User: My target is a BMC domain-containing protein from Eubacteriales, and my binder is a nanobody.

Target: MGKIGNAIGVLEISYYSNTVVVVDRALKAADVDIVSFHKKLGGKLCHAVLAGGTSAVEAAIEAAVQAAETVGSDAIKVAAVINAPHPEIMKLLNMIE

Starting binder: QLQLVESGGGLVQPGGSLRLSCEASGFTFKNLLMGWYRQAPGKQRELVAFIILSSLTGYADSVKGRFTISRDNAKNTVYLQMNSLRPEDTAIYYCAAYPLYSSDGYLYWGKGTPVTVSS

Predicted complex (target, then binder):
């Protein structure tokens, strides 16, 4: 297989309670792993980074967006898919504090 | 197209402080991973700090505790607050951006702003 394999999904979600619901739905929708998760501002803002194959990450992010409708349609502040991220970006993702 | 303009560099004494700014245009700013890199004469460009989304940050070991990266999405600007400056921090500092929604996977660079730390 000579195709680009990796994809990264990035989510910024308001409130920890919303994040639990949204990320649970993303993980159930596709074969992706959580590679980082951060609670900020006492749980008012959360970040999740998912990794997997391109189709899996796209499906997971779409499921997250759909799930956000049940917790408040503006709960997701950022939902992005990065296909075949530049190697420098992968290095940075591993350095998040 | 994405444009990055750095400012705030200059000459400062050891122990001093500078605040670098980088204004980004031509892309939705909140969807940019922003970073600062530096390159001293004869050395490779190295990461200094980065910020993803509103507050996911990381730093090179050499600057931890002295430098702080932040962003103001209303002003499309990323900042690098540099405190306790040392002669070893002398370099050209480059703003970098990576669009999170980009299918290209490209790092974009500013032209750099020079910082000199010397007596």
């Amino acid at each position: 297989m000579g195709k680009i394999g990796n994809a990264i999904g990035v989510l910024e979600i308001s409130y920890y309670s919303n994040t639990v619901v949204v990320v649970d739905r993303a993980l159930k929708a596709a074969d992706v792993d959580i590679v980082s998760f951060h609670k900020k501002l006492g749980g008012k803002l959360c970040h999740a980074v998912l990794a997997g194959g391109t189709s899996a990450v796209e499906a997971a992010i779409e499921a997250a967006v759909q799930a956000a409708e049940t917790v408040g349609s503006d709960a997701i502040k950022v939902a992005a898919v990065i296909n075949a991220p530049h190697p420098e970006i992968m290095k940075l993702l591993n350095m998040i504090e | 197209q994405l444009q990055l303009v750095e400012s705030g560099g200059g000459l400062v004494q050891p122990g001093g402080s500078l605040r670098l700014s980088c204004e980004a245009s031509g892309f939705t700013f909140k969807n940019l991973l922003m970073g600062w890199y530096r390159q001293a004469p004869g050395k490779q460009r190295e990461l200094v700090a980065f910020i993803i989304l509103s507050s996911l940050t990381g730093y090179a070991d050499s600057v931890k505790g002295r430098f702080t990266i932040s962003r103001d999405n209303a002003k499309n600007t990323v900042y690098l607050q540099m405190n306790s400056l040392r002669p070893e921090d002398t370099a050209i500092y480059y703003c970098a951006a990576y669009p999170l929604y980009s299918s290209d996977g490209y790092l974009y660079w500013g032209k750099g702003t020079p910082v000199t730390v010397s007596s």

Where do they meet?

Expert: The site spans the target's strands, a helical stretch near its C-terminus and nearby loops. All structures and outcomes here are computed predictions, untested by experiment. Numbering runs sequentially along each chain, not by an antibody scheme.

User: Does mutating binder Ile52 to Tyr help or harm binding?

Expert: It harms predicted binding. In CDR2, Ile52 only grazes target Leu93 and Ile96. Tyr packs against both, plus target Val10 and His47, but binder Leu33 loses target Ile89. The larger ring may disturb the surrounding fit. The starting design remains the baseline.

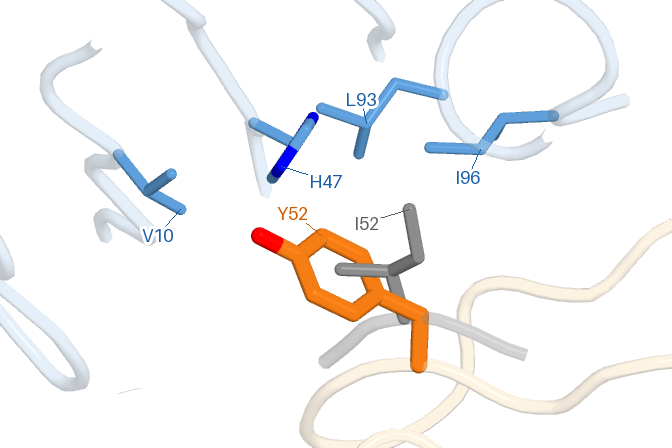
Ile52 to Tyr, with the old side chain gray, the new one orange, and target Val10, His47, Leu93 and Ile96 blue. Each close-up shows one of several predicted models, with close polar atoms joined by dashes; the description keeps to bonds found in a majority of the models.

User: Does binding survive Leu107 to Ser intact?

Expert: No, it is predicted to weaken. This CDR3 leucine rests against target His86 and Glu88, and with Ser the binder cannot be placed reliably. A small polar group probably cannot replace that packing.

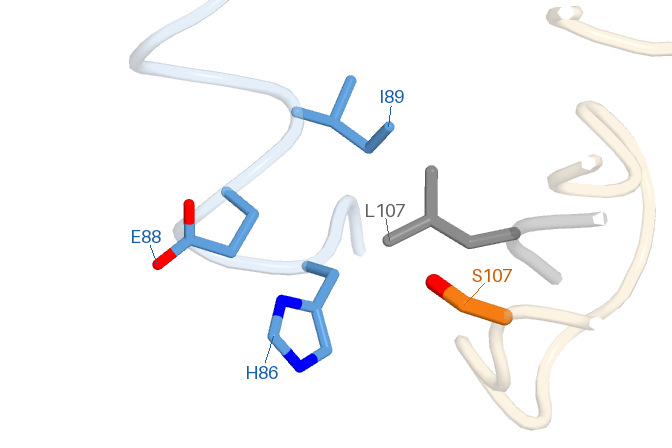
Leu107 to Ser, beside target His86, Glu88 and Ile89.

User: What happens to affinity with Thr57 to Glu?

Expert: Predicted affinity falls. Thr57 in CDR2 makes a backbone-to-backbone hydrogen bond with target Glu97. The variant has no dependable pose, so repulsion between the glutamates is only a guess.

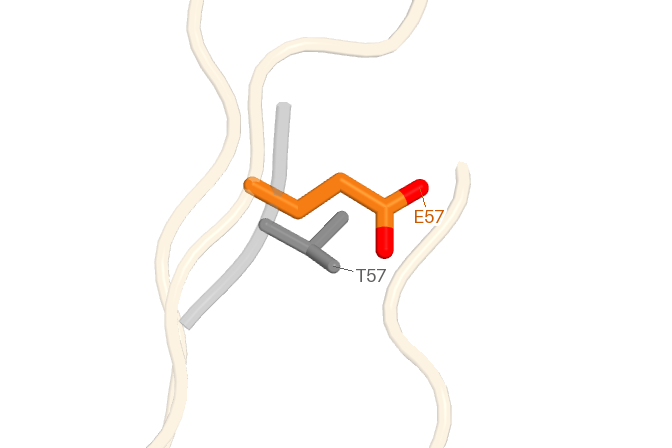
Thr57 to Glu, with no target residue near enough to draw.

User: After Gly58 to Gln, does the nanobody bind more or less avidly?

Expert: Far less avidly, the prediction suggests. Gly58 in CDR2 just brushes target Met95 and Glu97. The variant's placement is uncertain, but there may be little room for a side chain.

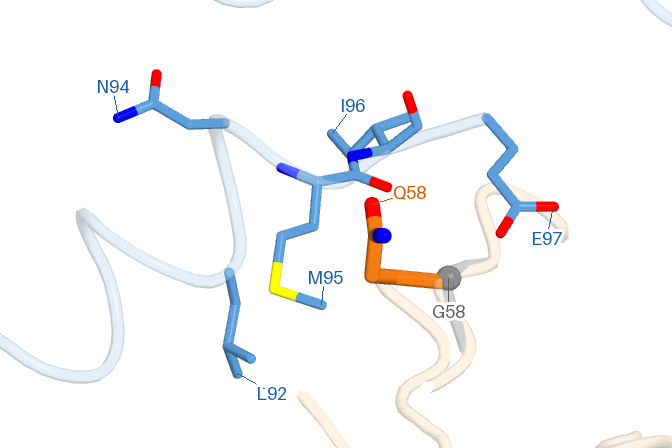
Gln in place of Gly58, overlaid on the baseline's pose near target Leu92, Met95, Ile96 and Glu97.

User: Do Tyr59 to His and Leu100 to Phe together help or harm?

Expert: They help predicted binding, and both enter the baseline. His59 in CDR2 keeps the backbone hydrogen bond to target Glu97 and adds another bond to it. Phe100 in CDR3 retains target Ala80 and Ile82 and reaches Val10, a nonpolar patch suited to an aromatic ring. Binder Lys64 loses its salt bridge to Glu97, and binder Tyr37 its packing on target Glu88. Neither mutation can be credited alone.

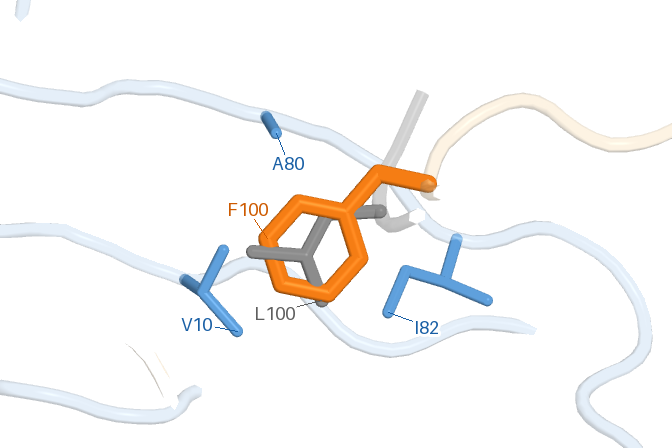
Leu100 to Phe, with target Val10, Ala80 and Ile82.

User: Does binding hold up under Tyr98 to Gln?

Expert: No, modelled binding weakens, so Tyr stays. At this CDR3 position, Gln still touches target Ile82 and Ile89 and hydrogen-bonds to the backbone of target His86, but no longer packs against that histidine. The ring's broad surface seems to matter, even though binder Tyr37 and Leu107 gain contacts.

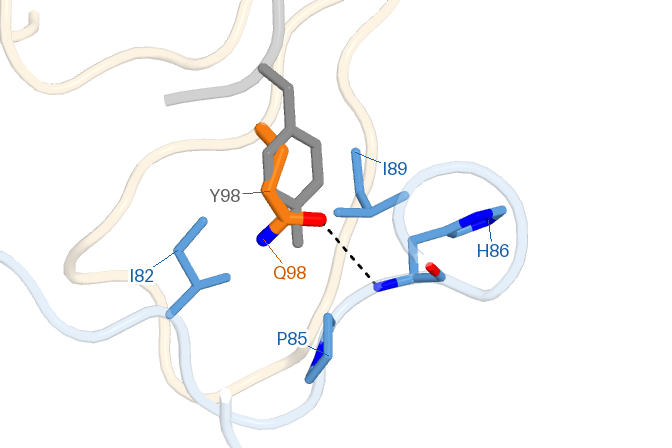
Tyr98 to Gln, among target Ile82, Pro85, His86 and Ile89.

User: How does affinity respond to Ile52 to Phe with Leu53 to Tyr?

Expert: Computed affinity falls sharply. Leu53 in CDR2 lies against target Glu12, His47 and Val78, whereas Tyr keeps only Val78. Phe52 leaves target Ile96 and takes over Glu12 and His47. Despite new contacts elsewhere, adjacent rings may crowd the loop, though this round cannot separate their effects.

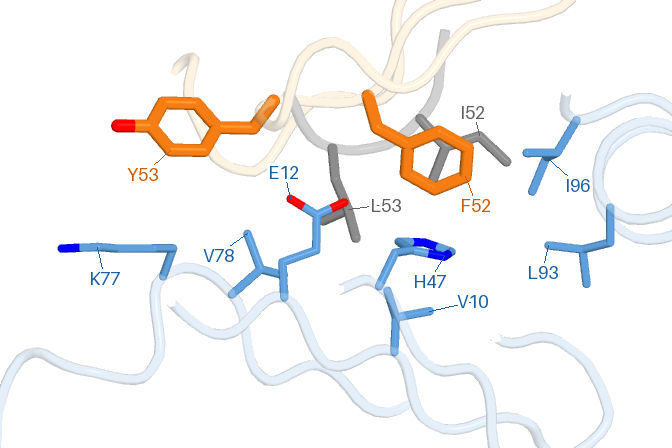
Ile52 to Phe and Leu53 to Tyr, near target Glu12, His47, Val78 and Ile96.

User: Is binding more or less avid after Leu107 to Ile?

Expert: More avid, by prediction, and Ile joins the baseline. Leu here packs only against target Glu88, while Ile also meets His86. Binder Tyr37 regains its packing on Glu88, and binder Lys30 bonds to the backbone of target Lys77, although binder Leu33 loses target Leu92. Branching nearer the backbone may fit better while keeping the nonpolar bulk that Ser lacks.

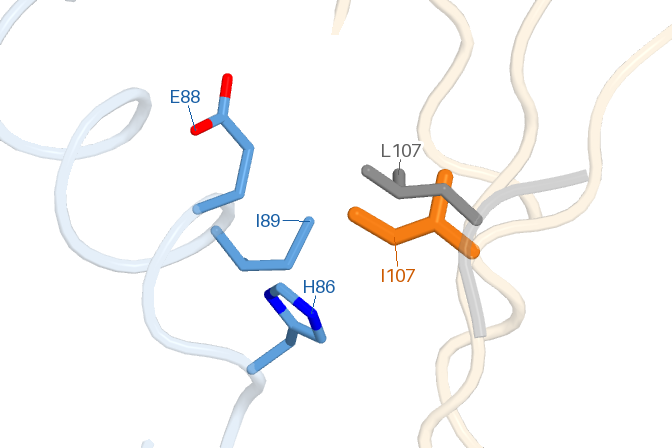
Leu107 to Ile, beside target His86, Glu88 and Ile89.

User: Tell me plainly whether Leu56 to Gly with Gly105 to Arg helps or harms.

Expert: The pair harms expected binding. Leu56 in CDR2 covers target His38, His47 and Ile96, and Gly merely skims the latter two. In CDR3, Arg105 trades a faint touch on target His86 for packing on Ala84. Losing the leucine is a plausible cause, but it is not isolated.

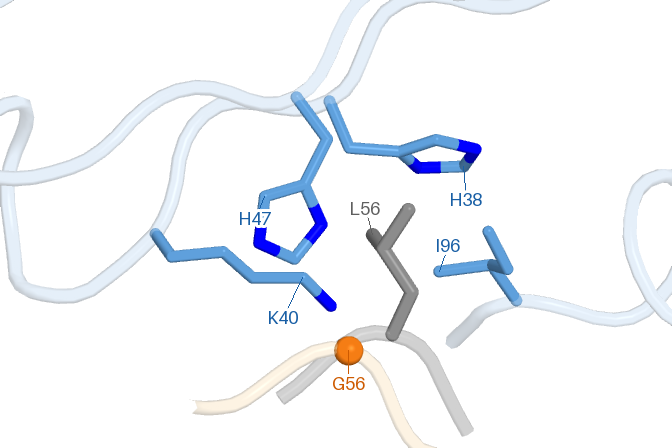
Leu56 to Gly, with target His38, Lys40, His47 and Ile96.

User: Does binding come through Gly58 to Ala intact?

Expert: No, it is predicted to weaken greatly. The added methyl presses on target Met95, and binder Lys64 regains its salt bridge. However, binder Tyr37 loses its hydrogen bond and packing with target Glu88, and binder Ile52 loses target Ile96. Since Gln also fares badly, even a small side chain here may shift the binder.

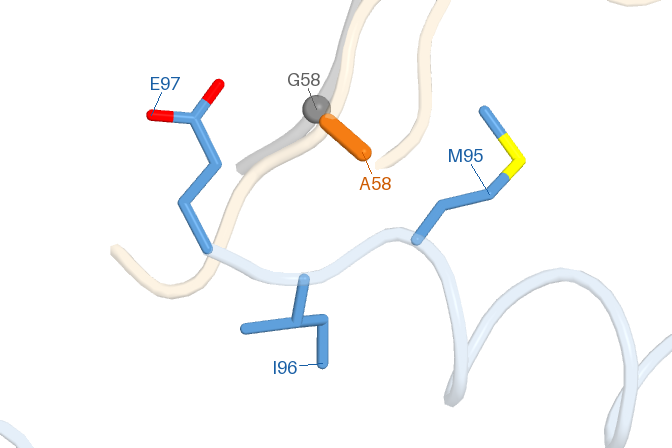
Gly58 to Ala, near target Met95, Ile96 and Glu97.

User: What happens to affinity with Leu56 to Phe plus Tyr98 to Pro?

Expert: Predicted affinity drops steeply. No trustworthy pose emerges to explain it. Phe enlarges a residue lying against target His38, His47 and Ile96, while Pro constrains CDR3 and removes the side chain that meets target Ile82, His86 and Ile89. Either could be responsible.

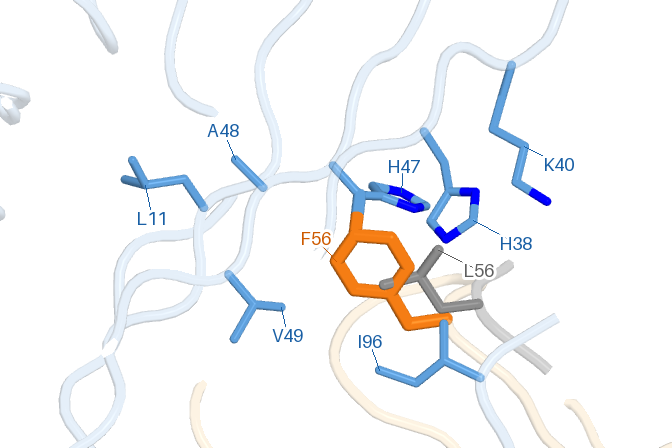
Leu56 to Phe, amid target His38, Lys40, His47, Val49 and Ile96.

User: With Ile52 to Tyr and Ser54 to Asn, is binding tighter or looser?

Expert: Much looser, as modelled. In the baseline, Ile52 touches target Ile96, and Ser54, also in CDR2, hydrogen-bonds to target Glu12 through both backbone and side chain. The variant cannot be positioned with confidence. Tyr52 alone is unfavorable in an earlier round, so Asn's share is unclear.

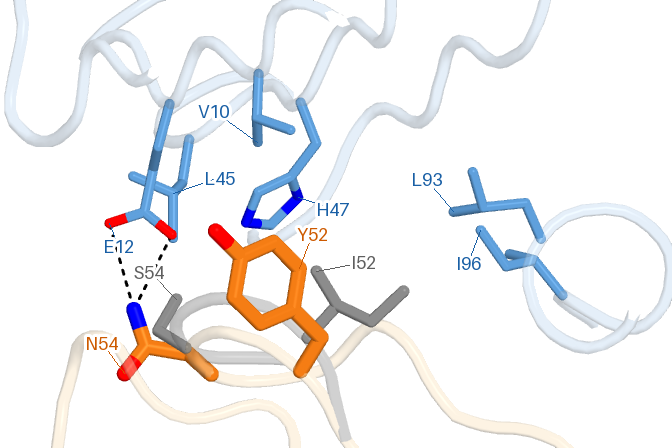
Ile52 to Tyr and Ser54 to Asn, near target Val10, Glu12, His47 and Ile96.

User: Does Ser55 to His help or harm?

Expert: It helps predicted binding and is carried into the baseline. This CDR2 serine hardly reaches target Lys40 and His47, whereas His packs against both. Its polar ring plausibly fills spare room between them, outweighing the contacts that binder Ile52 and Tyr98 lose with target Ile96 and Ile82.

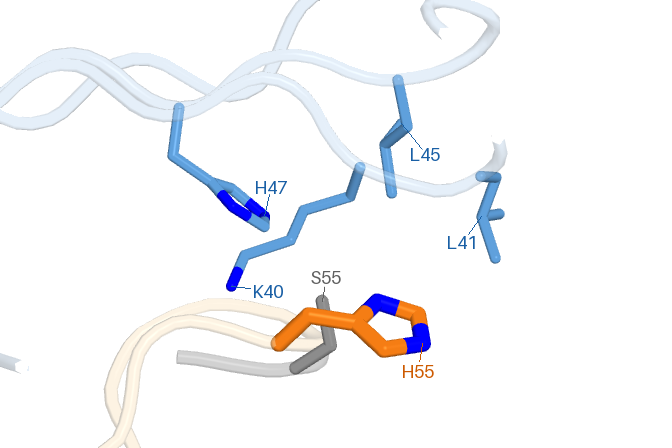
Ser55 to His, with target Lys40, Leu41, Leu45 and His47.

User: Does binding survive Ser54 to Glu?

Expert: Predicted binding weakens severely. Glu keeps the backbone bond to target Glu12 and forms a salt bridge with target Lys77, but replaces the hydroxyl's hydrogen bond with a negative charge close to Glu12. That exchange probably costs more than the bridge returns. Binder Lys30 also loses target Lys77 and Val78.

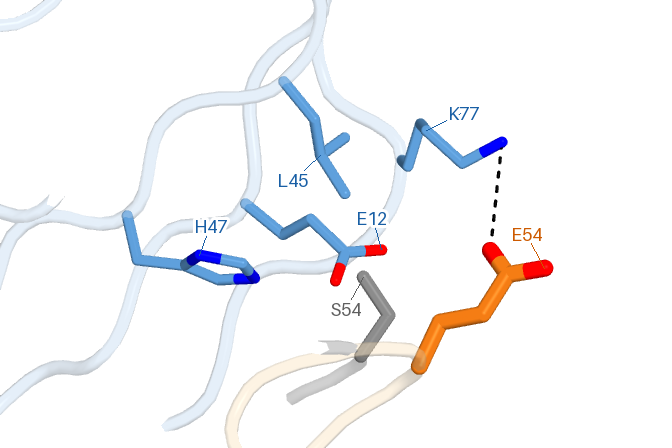
Ser54 to Glu, beside target Glu12, Leu45, His47 and Lys77.

User: What does Ser54 to Phe do to affinity?

Expert: Computed affinity falls a long way. Phe leans on target Glu12 but makes neither of serine's hydrogen bonds. With no charge introduced, this suggests that the small hydrogen-bond donor itself matters.

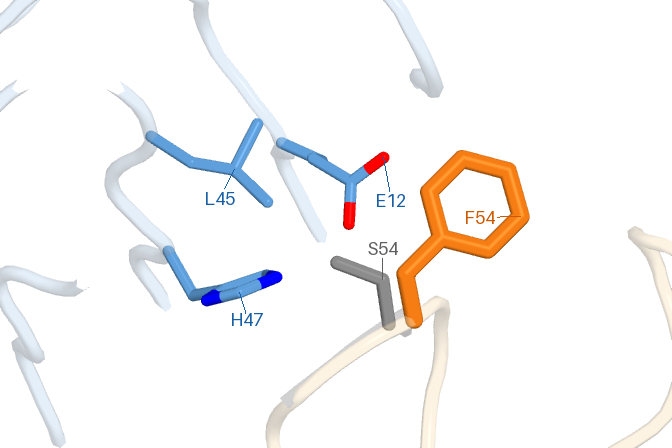
Ser54 to Phe, beside target Glu12, Leu45 and His47.

User: After Leu56 to Phe alone, is binding more or less avid?

Expert: Far less avid, by prediction. Phe keeps leucine's partners and adds target Lys40, Leu45 and Cys46. Yet binder Ser54 loses its backbone bond to target Glu12, and binder Lys30 loses target Lys77 and Val78. The extra bulk seems to gain packing at the expense of hydrogen bonds elsewhere.

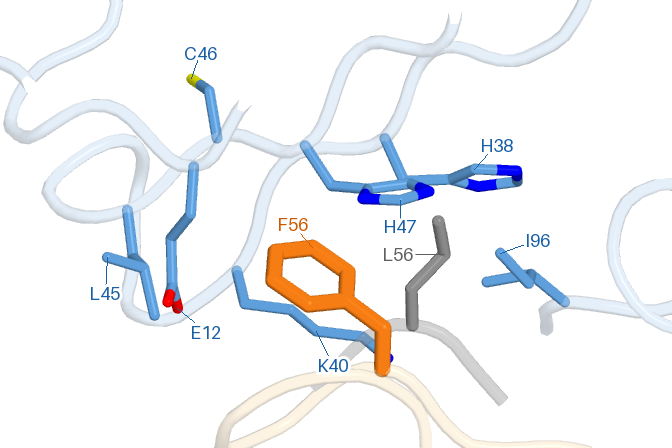
Leu56 to Phe, with target Glu12, His38, Lys40, Leu45, Cys46, His47 and Ile96.

User: Which design comes out best overall?

Expert: The one carrying Ser55 to His, Tyr59 to His, Leu100 to Phe and Leu107 to Ile. Its predicted binding is far better than the starting design's, and its interface is confidently modelled.

Final binder: QLQLVESGGGLVQPGGSLRLSCEASGFTFKNLLMGWYRQAPGKQRELVAFIILSHLTGHADSVKGRFTISRDNAKNTVYLQMNSLRPEDTAIYYCAAYPFYSSDGYIYWGKGTPVTVSS

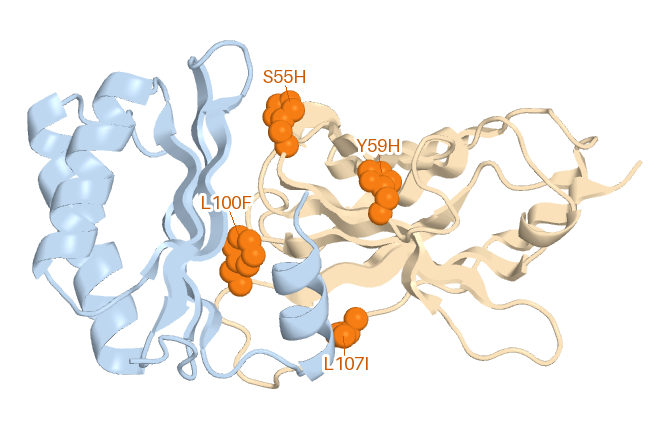
The whole final complex, with the target pale blue, the binder pale orange and the mutated side chains as orange spheres.

User: What does this target want from a binder?

Expert: The predictions favor fitted nonpolar packing, anchored by hydrogen bonds to the target's glutamates. Binder Leu53, Leu56 and Phe100 cover the strands, while Leu47, Phe50, Tyr98 and Ile107 cover the helical stretch. Binder Ser54 bonds to target Glu12, Tyr37 to target Glu88, and Thr57 and His59 to target Glu97.

On the binder, they favor a small hydroxyl at 54, a polar ring at 55, a medium aliphatic residue at 56, glycine at 58, an aromatic ring at 98 and isoleucine at 107. His59 and Phe100 are supported only as a pair. They disfavor acidic residues at 54 or 57 and large aromatics at 52, 54 or 56, even where a ring touches more of the target.